Q: The target is a DUF4242 domain-containing protein: MATRTFTPEQLEEFDVPYTNLHDEQVDSRRWADTRRCVFRAPDDGKTYEVTYQVPATEHQECDTWFDQDQITAAEVEQVPVTVMQWKPCT

The starting nanobody, numbered sequentially, is: EVQLLESGGGEVQPGGSLRLSCAASGFTISDWVMSWYRQAPGKQREWVSVILRKGITYYAESVKGRFTISRDNAKNTLYLQMSSLRAEDTAVYYCTSLEYPRNPGLTGKEYWGQGTLVTVKP

All structures and binding outcomes here are computed, not measured.

What does G105->R do in the binder's CDR3?

A: The glycine backbone hydrogen-bonds to target Y52. With arginine, predicted affinity is about the same, so the starting design remains the baseline. R105 forms a salt bridge with target D33 and a hydrogen bond to the backbone of target P55, but lies against target R35, whose like charge may cancel the gain.

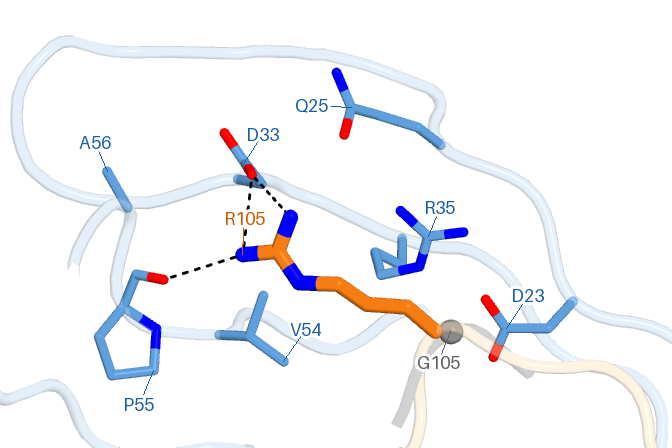
G105->R near target D33, R35 and P55, with the old side chain gray, the new one orange and target residues blue. These views use one predicted model apiece and draw its polar contacts as dashes; the discussion ignores those that don't recur across predictions.

Q: What about N103->D in the same loop?

A: N103 only grazes target Y18. The mutant performs much like the baseline in silico. Aspartate is just as peripheral, so its charge probably has little to act on.

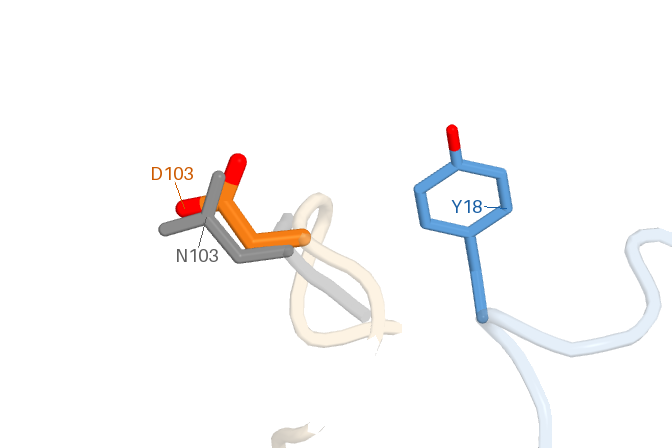
N103->D beside target Y18.

Q: And G105->W together with T107->R?

A: G105 bonds to target Y52, while T107 rests on target H22 and hydrogen-bonds to the backbone of target D23. This mutant is far less likely to bind, by the model. No reliable bound structure emerges. Two bulky residues may crowd the loop, but neither can be singled out.

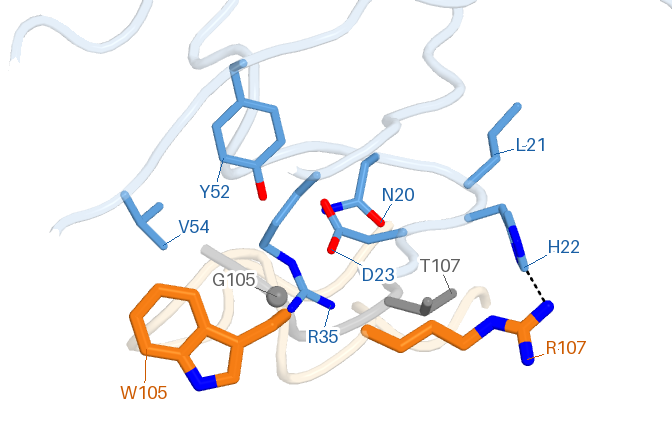
G105->W and T107->R with target H22, D23, R35 and Y52.

Q: How does L98->D with P104->E fare?

A: In CDR3, L98 lies against target T19 and L21, and P104 against target Y18, Y52 and V54. The modelled interface deteriorates severely, and the binder's placement becomes uncertain. Burying carboxylates against these largely nonpolar surfaces is probably costly, though either mutation could be responsible.

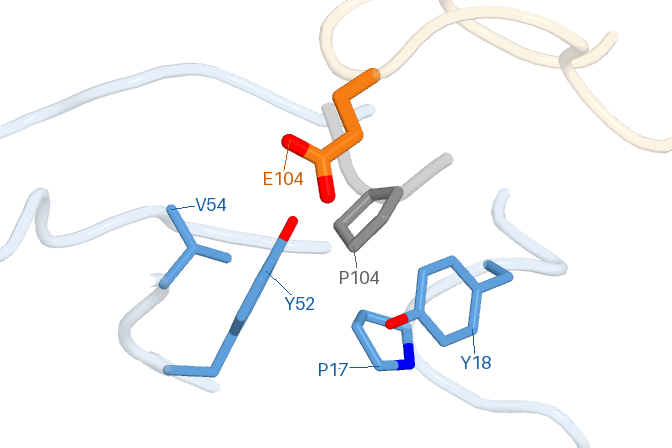
P104->E among target P17, Y18, Y52 and V54.

Q: What happens with L106->I?

A: This CDR3 leucine hydrogen-bonds through its backbone to target N20. Predicted affinity increases, and the mutant becomes the baseline. Isoleucine makes the same bond, so the contacts don't explain the gain. Its branching close to the backbone might steady the loop.

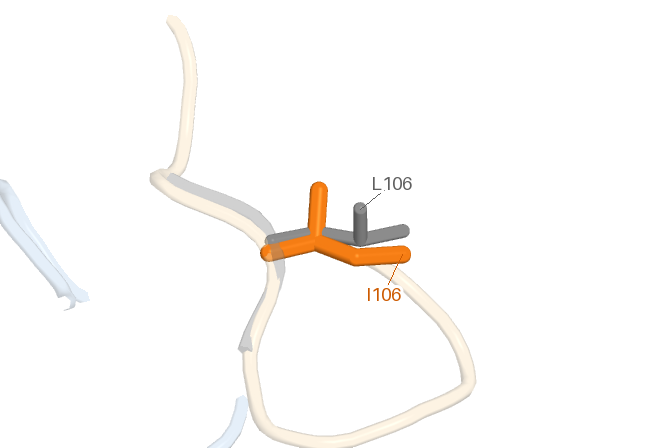
L106->I in the binder's CDR3.

Q: What about P104->N with T107->Y?

A: P104 sits on target Y18, Y52 and V54, and T107 meets target H22 and D23. The pair underperforms badly in silico, with no dependable docking arrangement. A polar asparagine may suit the proline's nonpolar patch poorly, although the tyrosine could contribute too.

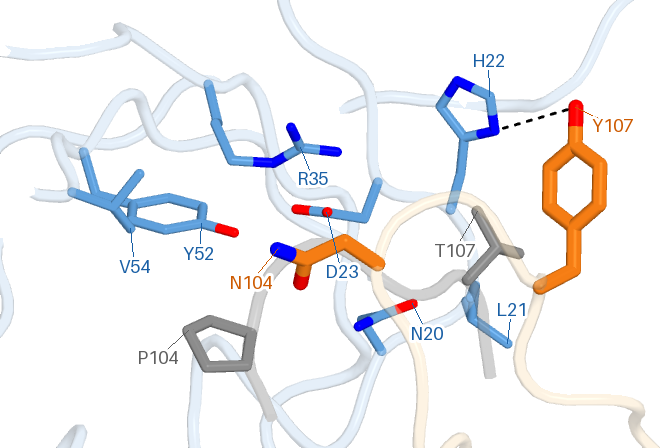
P104->N and T107->Y near target H22, D23, Y52 and V54.

Q: And G105->A with I106->L?

A: Both current residues make backbone hydrogen bonds, G105 to target Y52 and I106 to target N20. Predicted affinity decreases. L106 keeps its bond, while A105 touches target R35 instead of bonding to target Y52, and binder P104 shifts from target V54 toward target P17. Undoing the helpful isoleucine may be explanation enough, so alanine's role is unclear.

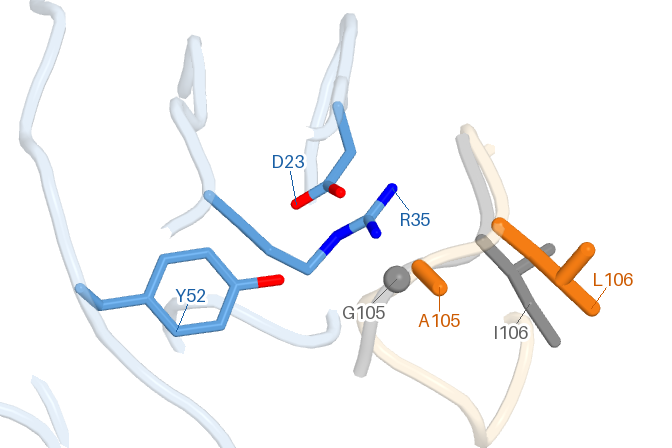
G105->A and I106->L with target D23, R35 and Y52.

Q: What comes of combining R102->F and G105->N?

A: R102 in CDR3 merely brushes target Y18, and G105 has its bond to target Y52. By the model, binding is about as likely as before, and the baseline stays. F102 remains peripheral, while N105 hydrogen-bonds to target R35 and Y52. Losses nearby may offset that: binder P104 leaves target V54, and binder G108 loses a backbone bond with target N20.

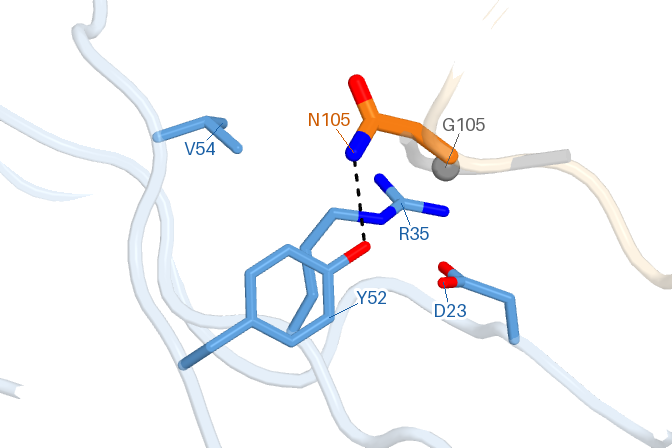
G105->N near target R35, Y52 and V54.

Q: How about V33->T with Y100->R?

A: V33 in CDR1 scarcely reaches target T19, and Y100 in CDR3 lies against target D15 and Y18. The modelled interface improves, and both mutations join the baseline. R100 keeps the tyrosine's contacts and adds a salt bridge to target D15, although binder G108 loses a backbone bond with target N20. T33 stays marginal, so the charge pair is the likelier cause, but no mutant separates the two.

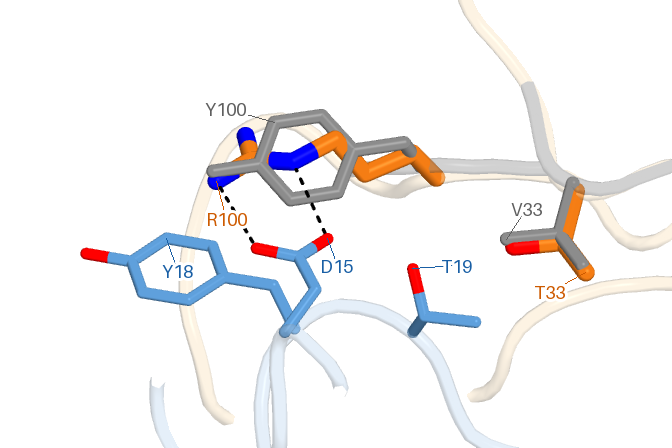
V33->T and Y100->R with target D15, Y18 and T19.

Q: What does R53->Y do in CDR2?

A: R53 forms a salt bridge with target D15. The mutant is less likely to bind, by the model. Tyrosine still touches the aspartate, and binder K54 gains a hydrogen bond to the backbone of target E12, but these apparently cannot replace the charge pairing.

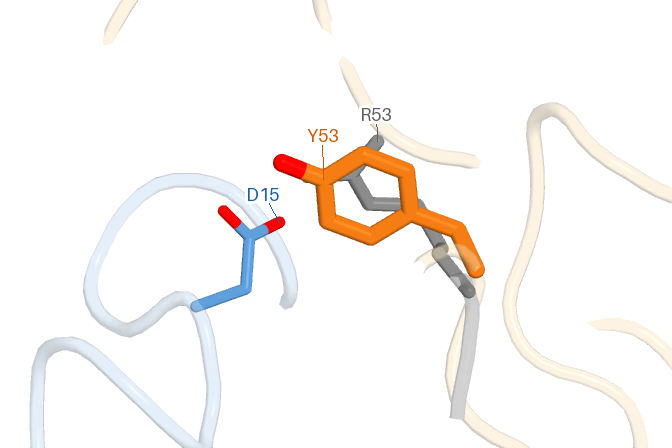
R53->Y beside target D15.

Q: And L52->Y with E110->Q?

A: L52 in CDR2 contacts target P42, while E110 in CDR3 touches target L21 and forms a salt bridge with target R40. Predicted affinity decreases sharply, and no trustworthy complex results. Tyrosine may be too large, and glutamine lacks the charge for the bridge, so either could matter.

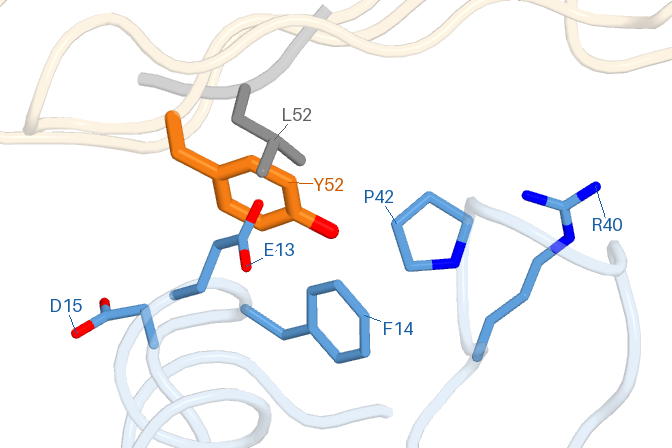
L52->Y near target E13, F14, R40 and P42.

Q: What about P104->W with T107->Y?

A: The proline meets target Y18, Y52 and V54, and the threonine meets target H22 and D23. This mutant underperforms in silico. W104 reaches target Y18, R35 and V54, and Y107 lies on target L21 and H22. Hydrogen bonds to target D23 and Y52 disappear, which may outweigh the added bulk. The loss is milder than with asparagine at 104, hinting that nonpolar character helps there, though the baseline has changed since.

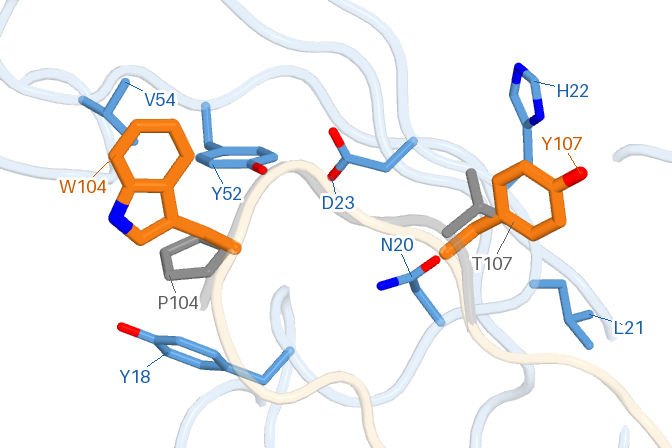
P104->W and T107->Y among target Y18, L21, H22, Y52 and V54.

Q: What if R53->Y is paired with Y58->L?

A: In CDR2, R53 pairs with target D15, and Y58 spans target F14, P42 and D43. The modelled interface deteriorates greatly. Y53 hydrogen-bonds to target D15, while L58 keeps target P42 and D43 but loses F14. Since R53->Y alone costs less, the aromatic ring at 58 probably matters.

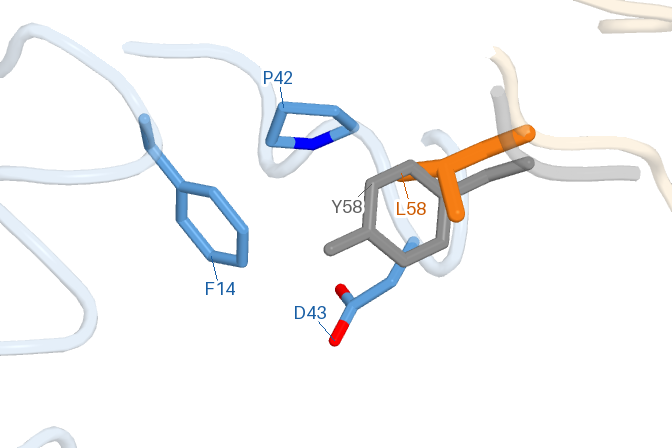
Y58->L with target F14, P42 and D43.

Q: And L52->Y by itself?

A: The leucine rests against target P42. With tyrosine, the design is far less likely to bind, by the model, and cannot be placed with confidence. This mutation alone is enough for a large loss, probably because the ring doesn't fit. The effect of E110->Q in the earlier pair therefore remains unknown.

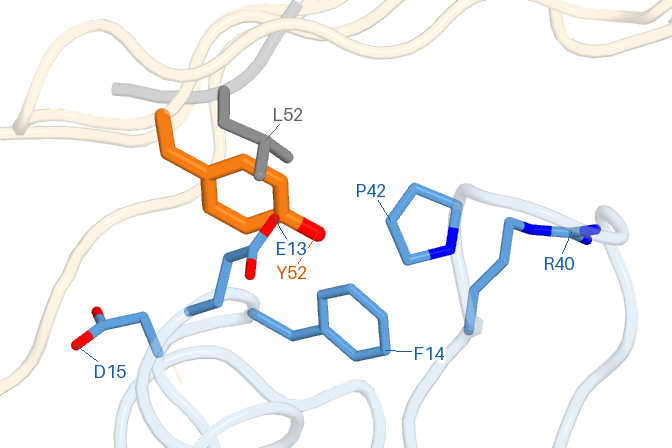
L52->Y beside target E13, F14, D15 and P42.

Q: What does reversing a charge with R102->E do?

A: R102 has only a glancing contact with target Y18. Predicted affinity is essentially unchanged, and the baseline keeps arginine. Glutamate hardly touches the target either, suggesting that this side chain mostly faces solvent.

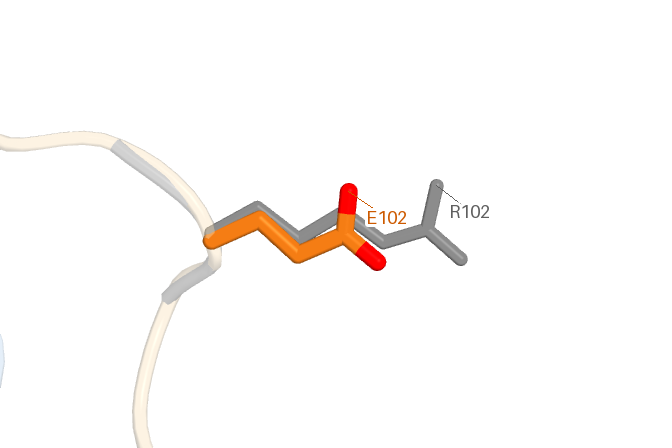
R102->E in the binder's CDR3.

Q: How does Y58->R with T107->L compare?

A: Y58 covers target F14, P42 and D43, while T107 touches target H22 and bonds to the backbone of target D23. The mutant underperforms by a wide margin in silico, leaving no credible bound arrangement. Losing the aromatic ring, the threonine hydroxyl or both could account for it.

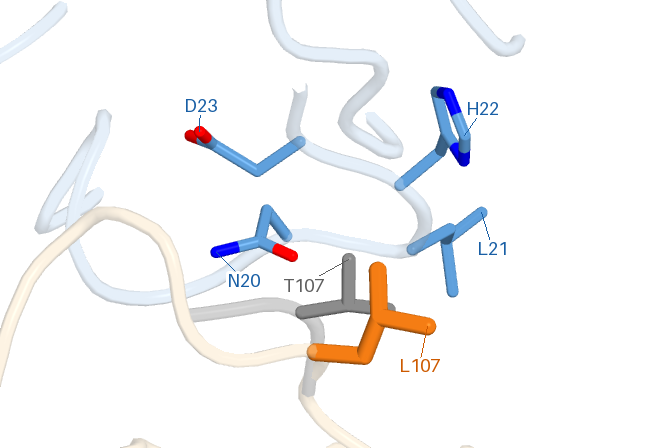
T107->L near target L21, H22 and D23.

Q: And R102->K?

A: The arginine just skims target Y18. The modelled interface is about as good as before, so the baseline stands. Lysine is equally marginal, again suggesting that the target asks little of this position.

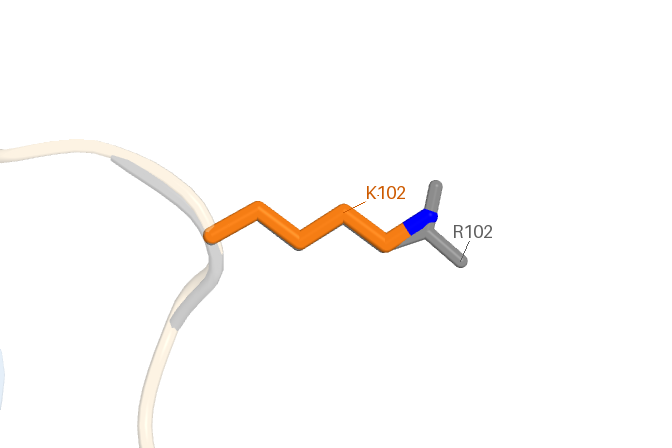
R102->K in the binder's CDR3.

Q: What happens with P101->H?

A: P101 in CDR3 makes only faint contact with target Y18 and N20. The mutant outperforms the baseline in silico and replaces it. H101 forms a backbone-to-backbone hydrogen bond with target Y18. Proline lacks an amide hydrogen and restricts the backbone, so the gain may owe more to removing proline than to adding histidine.

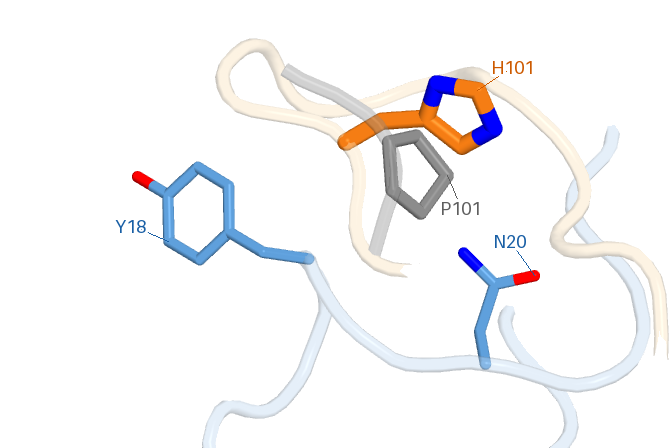
P101->H with target Y18 and N20.

Q: Which design is best overall?

A: It carries V33->T, Y100->R, P101->H and L106->I. Its predicted affinity is far above that of the starting design, and its interface is modelled with confidence. Its sequence is: EVQLLESGGGEVQPGGSLRLSCAASGFTISDWTMSWYRQAPGKQREWVSVILRKGITYYAESVKGRFTISRDNAKNTLYLQMSSLRAEDTAVYYCTSLERHRNPGITGKEYWGQGTLVTVKP

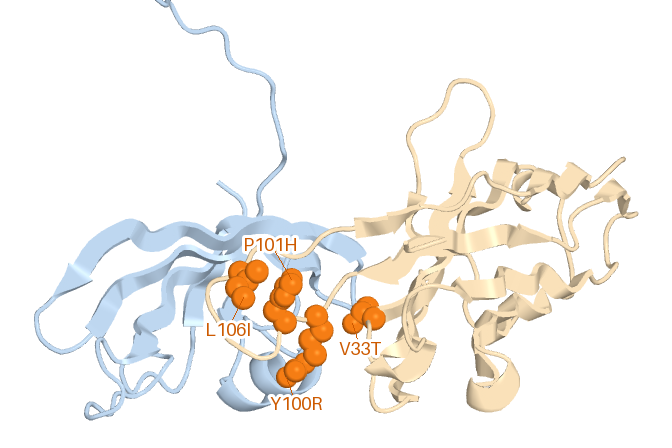
The final complex, with the target pale blue, the binder pale orange and side chains that differ from the start as orange spheres.

Q: What does this target want from a binder?

A: The predictions favor positive charge beside target D15, from binder R53 and probably R100. Around target P42, they favor leucine over tyrosine at binder position 52, and an aromatic Y58 that also reaches target F14.

In CDR3, they favor nonpolar L98 against target T19 and L21, P104 against target Y18, Y52 and V54, and a small, hydrogen-bonding T107, although that evidence comes from paired mutations. They also favor isoleucine at 106 and a backbone at 101 that can bond to target Y18, as histidine's does. In the final model, binder Y37 and E110 hold target R40, and binder W47 and V50 cover the target loop from P42 to G45, but none of these is varied alone.

Binder positions 102 and 103 tolerate the substitutions tried, and 105 accepts arginine or asparagine without evident benefit. The predictions argue against tyrosine at 52 or 53 and, less certainly, against charged or polar residues at 98 and 104, losing the ring at 58, or enlarging 107.